# Nanobody variants against a bacterial Mrr-like N-terminal domain

The surface covered by this nanobody consists of helices and their flanking loops, with aromatic and aliphatic side chains lying among charged ones. It belongs to a bacterial target, the restriction system protein Mrr-like N-terminal domain-containing protein. Every structure and outcome described here is computed, and none rests on a binding measurement.

Target sequence: MPIPDYQTLMLPLLRLAGDAQEHRFRDAVEQLAVEFGISDEERSAMLPSGTAPLFDNRVGWARTYLKQAALIESRKRGVFRITPTGAELLSKNPSPLLSHNLSLP

Starting nanobody (VHH): EVQLVESGGGVVQPGGSLRLSCAASGFTVSEPPLYWYRQAAGIERELIASIGFKDDTYYVDSVKGRFTISRDNSENTMYLQMNSLRAEDTGLYYCAALEMVEDDGPLEAVKYWGQGTLVTVSS

Modelled complex:
Amino acid sequence: MPIPDYQTLMLPLLRLAGDAQEHRFRDAVEQLAVEFGISDEERSAMLPSGTAPLFDNRVGWARTYLKQAALIESRKRGVFRITPTGAELLSKNPSPLLSHNLSLP
Amino acid sequence: EVQLVESGGGVVQPGGSLRLSCAASGFTVSEPPLYWYRQAAGIERELIASIGFKDDTYYVDSVKGRFTISRDNSENTMYLQMNSLRAEDTGLYYCAALEMVEDDGPLEAVKYWGQGTLVTVSS
């Protein structure tokens, strides 16, 4: 299975947070790797820059878009939790999320 | 070190055209979101165009149909083609990019800015 793009990872990441508990980013990456059957070799594949594994990077972008859409929030670096808006969206059993232009202040 | 350098600004008459360039070093422009902002005197910097993953583009209404954002991965450069320029397009134009970095903890998106290039549209 090819490494999923960040758009594909958005809804699974939101569902992972659906228990309304605080989640560590690193734990979420591991859980999604299991869900998508990402092999040890695929987990080792790096960005061309060499700065991070490709899969980790794509989960990071999925988290970033979910934060911008106010579906998750973060009180401190490395952790996140679902917002009431995110929980409401999950209750509707949505289609895969579509990203919009990302603009961070 | 990440660096963005704008060029191509200048003085042009109304109705004219300019092409702005944003050359990147220290990261690649091929996938992350890239942006053009402009700042007129006495006004906050405003987003005017962006290009995202899969080359999805966005433009504010005031430039839609006149400006085109694009990127050239072989030159690691983003462009803004500005046509049918108007006096209200005068301002300092900045490029910006988001990049996922791990400098001080878990991966986080960080926005990088260029220093700006001046566009003056005068009759």

Residues are numbered sequentially along each chain, not by an antibody scheme. All swaps are in the binder, and each round is built on and compared with the current lead, initially the starting design.

## Round 1: F53→L

F53→L in CDR2 is predicted to improve binding and gives the new lead. The starting design cannot be placed reliably on the target, whereas the variant settles with L53 against target Y6, W61 and Y65. Leucine plausibly suits this aromatic cluster by burying nonpolar surface, although there are no dependable F53 contacts to compare.

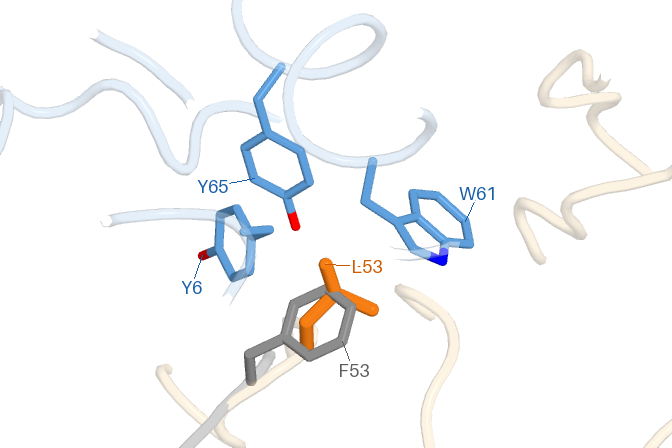
F53→L beside target Y6, W61 and Y65, with the old side chain in gray, the new one in orange and target residues in blue. Only one of the repeated predictions is pictured each time, with dashes for its possible hydrogen bonds; only those that persist from model to model count as bonds in the text.

## Round 2: A109→V

The calculation strongly disfavors A109→V in CDR3, so alanine stays. Binder A109 rests against target T64 in the current lead, while the variant has no well-defined binding mode. A branched side chain may be too bulky this close to the target helix.

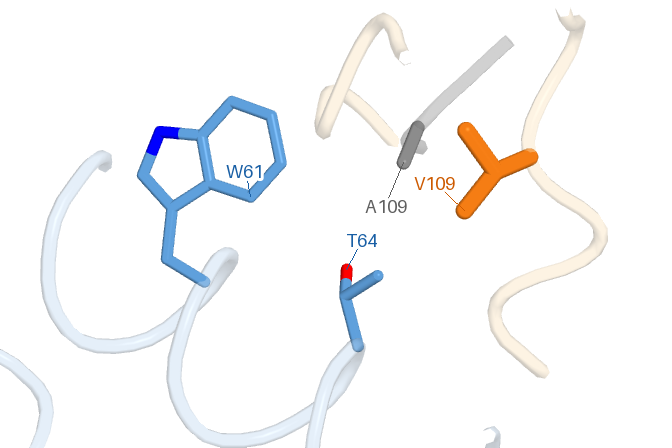
A109→V near target W61 and T64, with the variant laid onto the earlier design's pose.

## Round 3: L53→F/K54→S

The CDR2 pair L53→F/K54→S comes out far behind in the prediction and is dropped. In the current lead, L53 meets the aromatic cluster, and binder K54 forms a salt bridge with target D5 and a hydrogen bond to target Q7. The variant loses its reliable placement. Serine lacks the charge and reach of lysine, but the other swap restores the phenylalanine of the poorly placed starting design, so the loss cannot be assigned to serine.

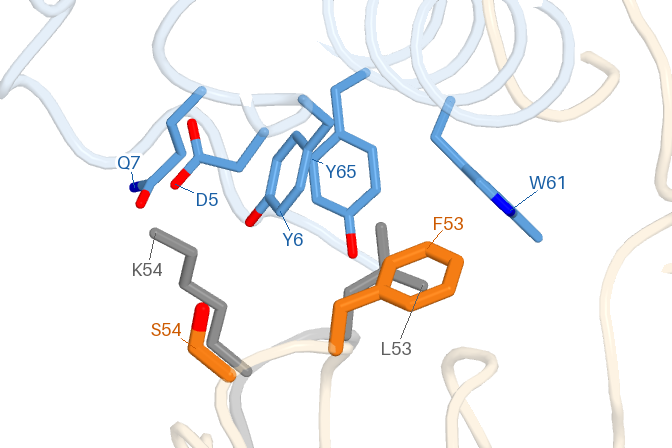
L53→F/K54→S superimposed on the earlier design's pose, with target D5, Y6, Q7, W61 and Y65.

## Round 4: M100→R

M100→R in CDR3 is predicted to destabilize the complex severely and is not kept. Binder M100 lies across target G60 and W61, and with arginine no convincing arrangement emerges. A positive charge is probably hard to accommodate over this nonpolar stretch of helix, especially on a face that already bears several arginines.

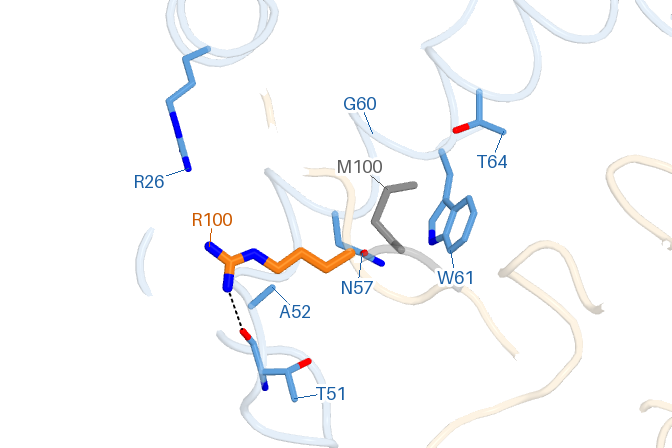
M100→R amid target residues including R26, N57, G60, W61 and T64.

## Round 5: M100→L

M100→L outperforms the current lead in silico and is carried forward. Leucine keeps the contacts with target G60 and W61 and adds target N57. It is nonpolar like methionine but less flexible, which may help it seat against the helix.

The rest of CDR3 adjusts. The backbone of binder D104 gains a hydrogen bond to target R77, and binder P106 meets target F25 and R26. Meanwhile, binder D103 loses its salt bridge with R77, and binder L107 leaves target A52.

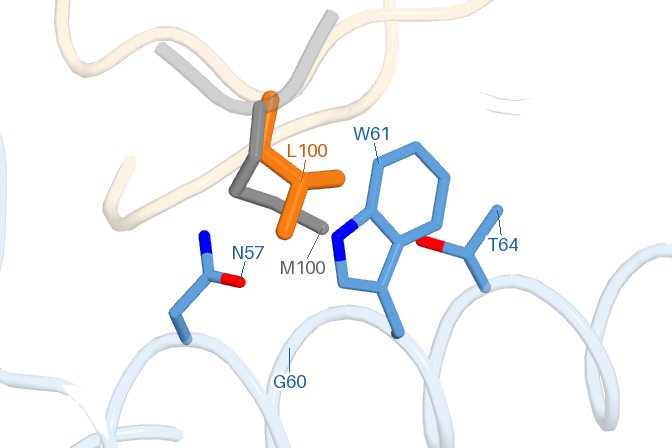
M100→L with target N57, G60, W61 and T64.

## Round 6: S50→F/D56→N

Together, S50→F/D56→N in CDR2 are predicted to impair binding greatly, and neither is retained. Binder S50 and D56 make no persistent target contact, yet the variant's position becomes uncertain. The contacts do not explain this, and the effects of added bulk and lost charge cannot be separated.

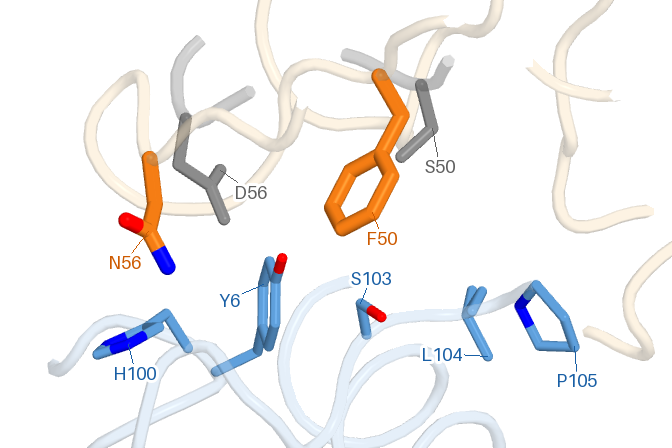
S50→F/D56→N with target Y6, H100, S103, L104 and P105.

## Round 7: P32→N

P32→N in CDR1 underperforms by a wide margin in silico, leaving the lead unchanged. Binder P32 only grazes target W61, but the asparagine variant finds no dependable orientation. So light a contact seems insufficient to account for the loss. Proline restricts the backbone and may instead hold CDR1 in a useful shape.

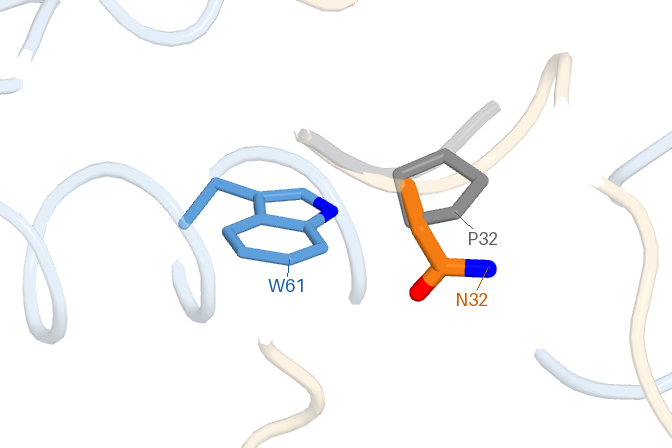
P32→N near target W61, with the variant overlaid on the earlier design's pose.

## Round 8: L98→Y

L98→Y in CDR3 is heavily disfavored by the calculation and is set aside. Binder L98 sits against target W61, whereas the tyrosine variant cannot be positioned with confidence. The space beside the tryptophan may accept an aliphatic group but not a longer, rigid ring with a polar tip.

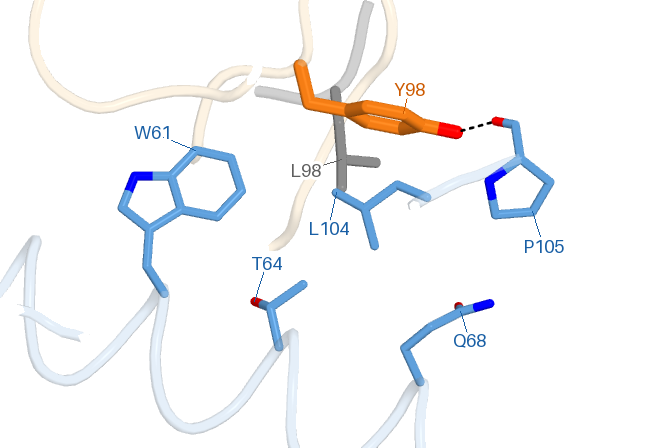
L98→Y with target W61, T64, Q68, L104 and P105.

## Round 9: E99→I/P106→S

With E99→I/P106→S in CDR3, the design comes out far ahead in the prediction and becomes the current lead. Binder E99 brushes target W61, while I99 has no lasting target contact. Binder P106 touches target F25, R26 and G78, of which S106 keeps only F25.

The new contacts appear elsewhere: binder T28 meets target P48, and binder E31 meets target L47 and P48. The backbone hydrogen bond from binder D104 to target R77 is lost. Removing a charge near W61 and freeing the CDR3 backbone might let the nanobody settle more favorably, but neither swap is tested alone.

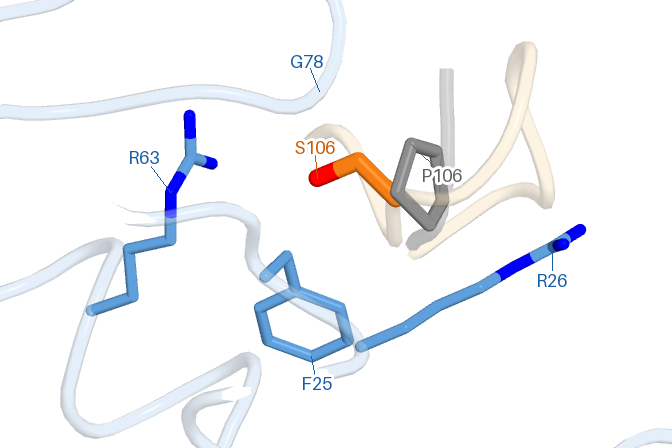
P106→S with target F25, R26, R63 and G78.

## Round 10: Y35→Q/D103→K

Y35→Q/D103→K leaves predicted binding about the same and is not adopted. In CDR1, Y35 skims target L104, and Q35 is similarly marginal against target L104 and P105. In CDR3, the salt bridge from D103 to target R77 gives way to simple packing by K103.

Neighboring residues may compensate. Binder D104 now pairs with R77, binder E108 rests against it, and the backbone of binder L107 hydrogen-bonds to target R63.

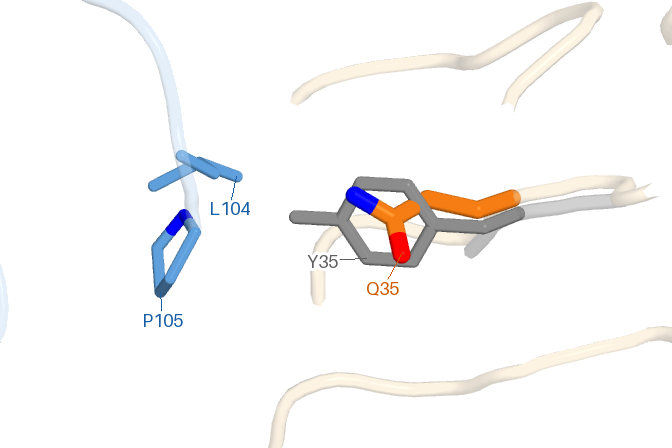
Y35→Q beside target L104 and P105.

## Round 11: L53→T

L53→T is predicted to impair binding, so leucine remains. In the current lead, L53 contacts target Y6 and W61, while threonine scarcely reaches Y6. The shorter, more polar side chain probably leaves the rings poorly covered, and a hydrogen bond gained between binder K54 and target Q7 does not make up the difference.

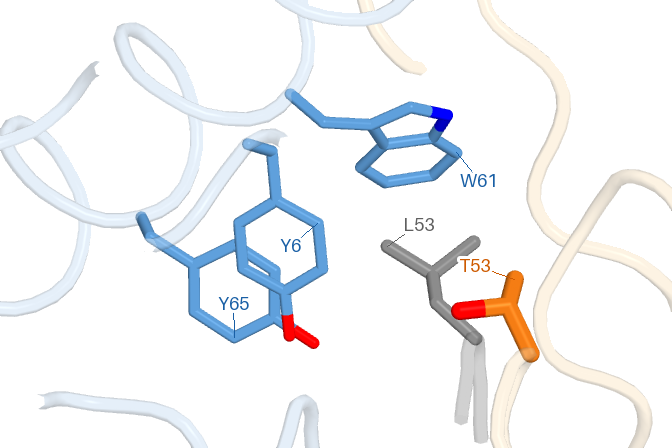
L53→T with target Y6, W61 and Y65.

## Round 12: L98→I/K111→V

The CDR3 pair L98→I/K111→V runs roughly level with the current lead in silico and is not carried forward. I98 preserves leucine's contacts with target W61 and L104 and adds target L102. Binder K111 hydrogen-bonds to the backbone of target P105, whereas V111 lies against target L104 and P105.

Binder Y35 also gains packing against target L102 and a hydrogen bond to its backbone, and binder Y37 reaches target L104. This end of the target seems to accept polar or nonpolar partners, with no clear benefit from the added contacts.

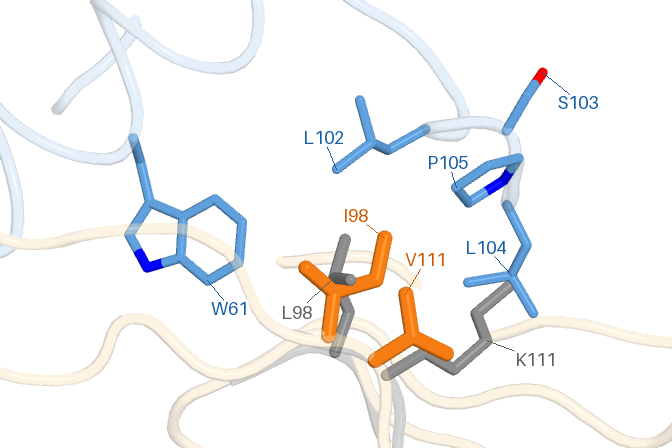
L98→I/K111→V with target W61, L102, S103, L104 and P105.

## Round 13: L53→V

L53→V comes out behind in the prediction and is discarded. Valine still touches target Y6 and W61. Elsewhere, binder D103 gains packing against target R77, and binder K111 loses its hydrogen bond to target P105. Since valine and threonine both fall short, polarity alone is an unlikely explanation, and a short, β-branched shape may fit the rings less well.

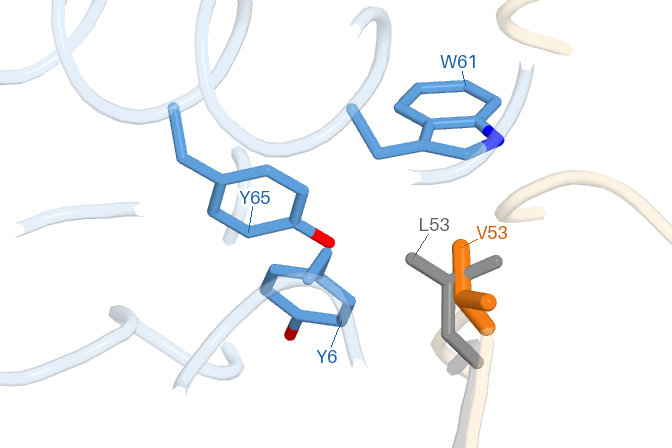
L53→V beside target Y6, W61 and Y65.

## Round 14: L53→F

The calculation shows no clear preference for or against L53→F, and the lead keeps leucine. Phenylalanine maintains the contacts with target Y6 and W61 and extends to Y65. Leucine's advantage in round 1 thus depends on the background, and the CDR3 swaps adopted since then may support a pose that accommodates either large nonpolar residue.

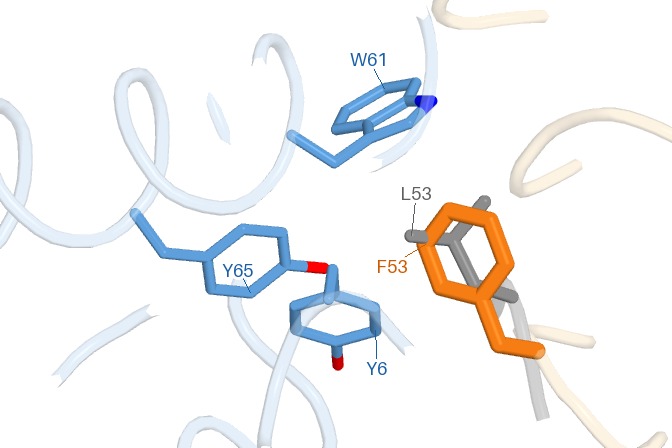
L53→F with target Y6, W61 and Y65.

## Round 15: Y35→F

Y35→F has little effect on the predicted stability of the complex, and tyrosine is retained. Its faint contact with target L104 disappears with phenylalanine, which suggests that the hydroxyl contributes little in this pose.

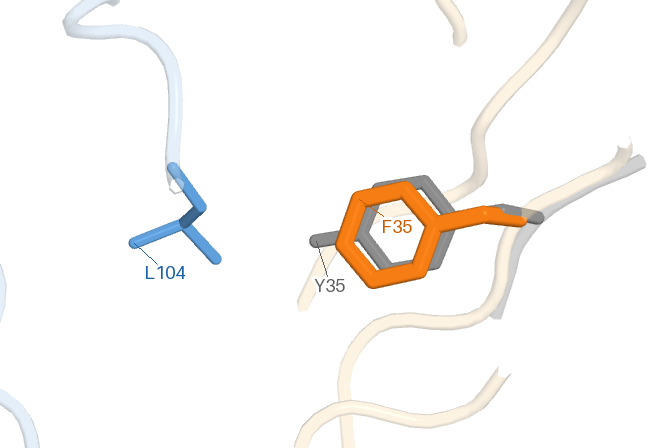
Y35→F near target L104.

## Round 16: E31→F

E31→F in CDR1 is predicted to destabilize the complex and is rejected. Binder E31 lies along target L47, P48 and S49, hydrogen-bonding to both the backbone and the side chain of S49. Phenylalanine cannot form these bonds and holds no steady contact.

Binder T28 also leaves target P48, and binder L98 leaves target L104. A new hydrogen bond from binder E108 to the backbone of target G78, and contact between binder A109 and target T64, apparently do not compensate.

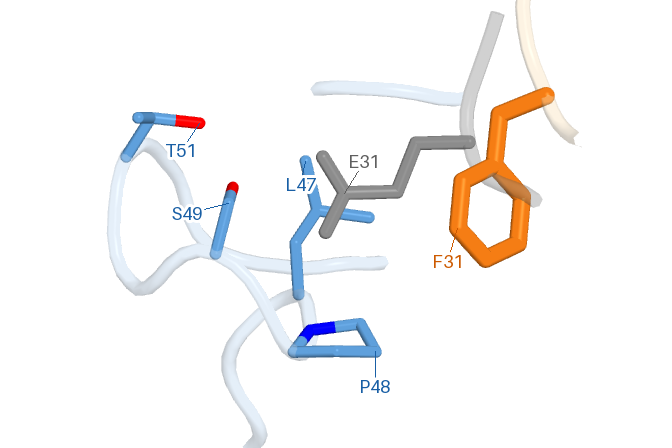
E31→F with target L47, P48, S49 and T51.

## Round 17: E31→H

E31→H underperforms in silico, so glutamate stays. Histidine loses the contacts with target L47, P48 and S49, and binder T28 again parts from P48. Binder Y35 and E108 gain hydrogen bonds to the backbones of target L104 and G78, respectively. That a polar ring fails to hold the loop, just as a nonpolar one does, suggests a preference for glutamate's flexible reach and hydrogen-bond-accepting carboxylate.

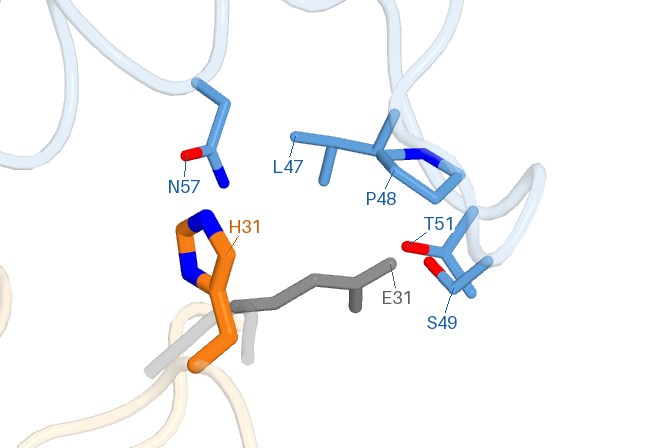
E31→H with target L47, P48, S49, T51 and N57.

## Round 18: L100→D

L100→D comes out about even in the prediction and does not displace the current lead. Leucine's contacts with target N57, G60 and W61 are replaced by a salt bridge to target R77, and the nanobody adopts a different pose. The tie therefore probably reflects another way of engaging this basic surface, and does not show that aspartate fits the site leucine occupies.

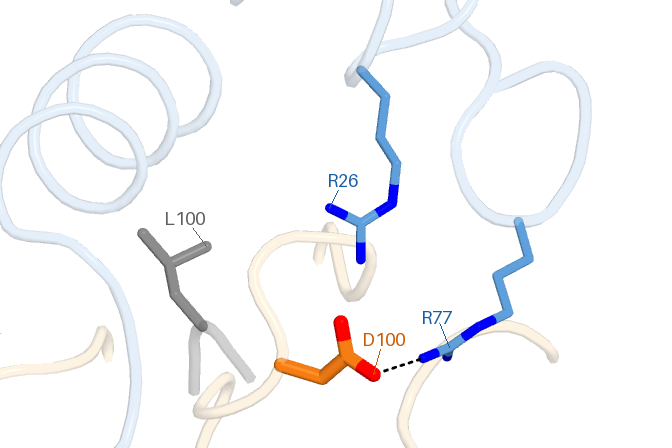
L100→D with target R26 and R77, with the old binder laid onto the new pose.

## The design with F53→L/E99→I/M100→L/P106→S

The best design overall is the one from round 9. It comes out far ahead of the start in the prediction, and its interface is modelled with confidence.

Final nanobody: EVQLVESGGGVVQPGGSLRLSCAASGFTVSEPPLYWYRQAAGIERELIASIGLKDDTYYVDSVKGRFTISRDNSENTMYLQMNSLRAEDTGLYYCAALILVEDDGSLEAVKYWGQGTLVTVSS

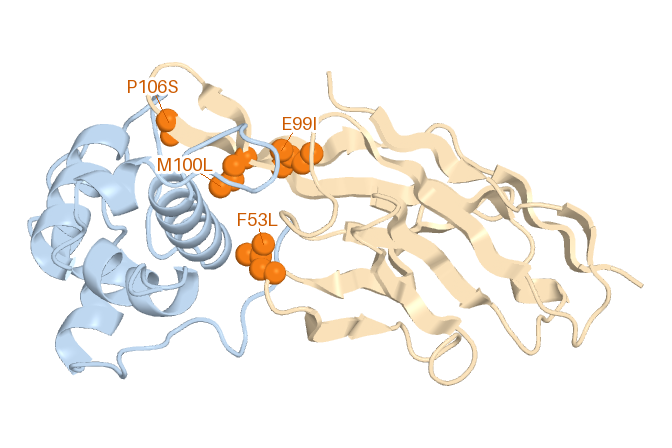
The whole final complex, with the target in pale blue, the binder in pale orange and the side chains that differ from the start as orange spheres.

## What this target wants from a binder

The predictions favor a nonpolar core around target W61, supplied by binder P33, L53, L98 and L100. Position 53 does best with leucine, or with phenylalanine in the final background. Position 98 suits an aliphatic residue, with isoleucine tolerated alongside K111→V. At position 100, leucine is preferred to methionine, and aspartate matches it only in a different pose.

Around this core, the favored design presents complementary polar groups. Binder E31 hydrogen-bonds to target S49, and binder K54 pairs with target D5. In CDR3, E102 pairs with target R26, D103 with target R77, and E108 with target R63 and K67, although no swap tests these salt bridges singly. Binder S106 and L107 cover target F25, and I99 and S106 are supported only as a pair.

The calculations argue against short β-branched residues at binder position 53, rings at 31, tyrosine at 98, arginine at 100 and valine at 109. They also favor keeping binder P32 and the S50 and D56 pair, despite how little these residues touch the target.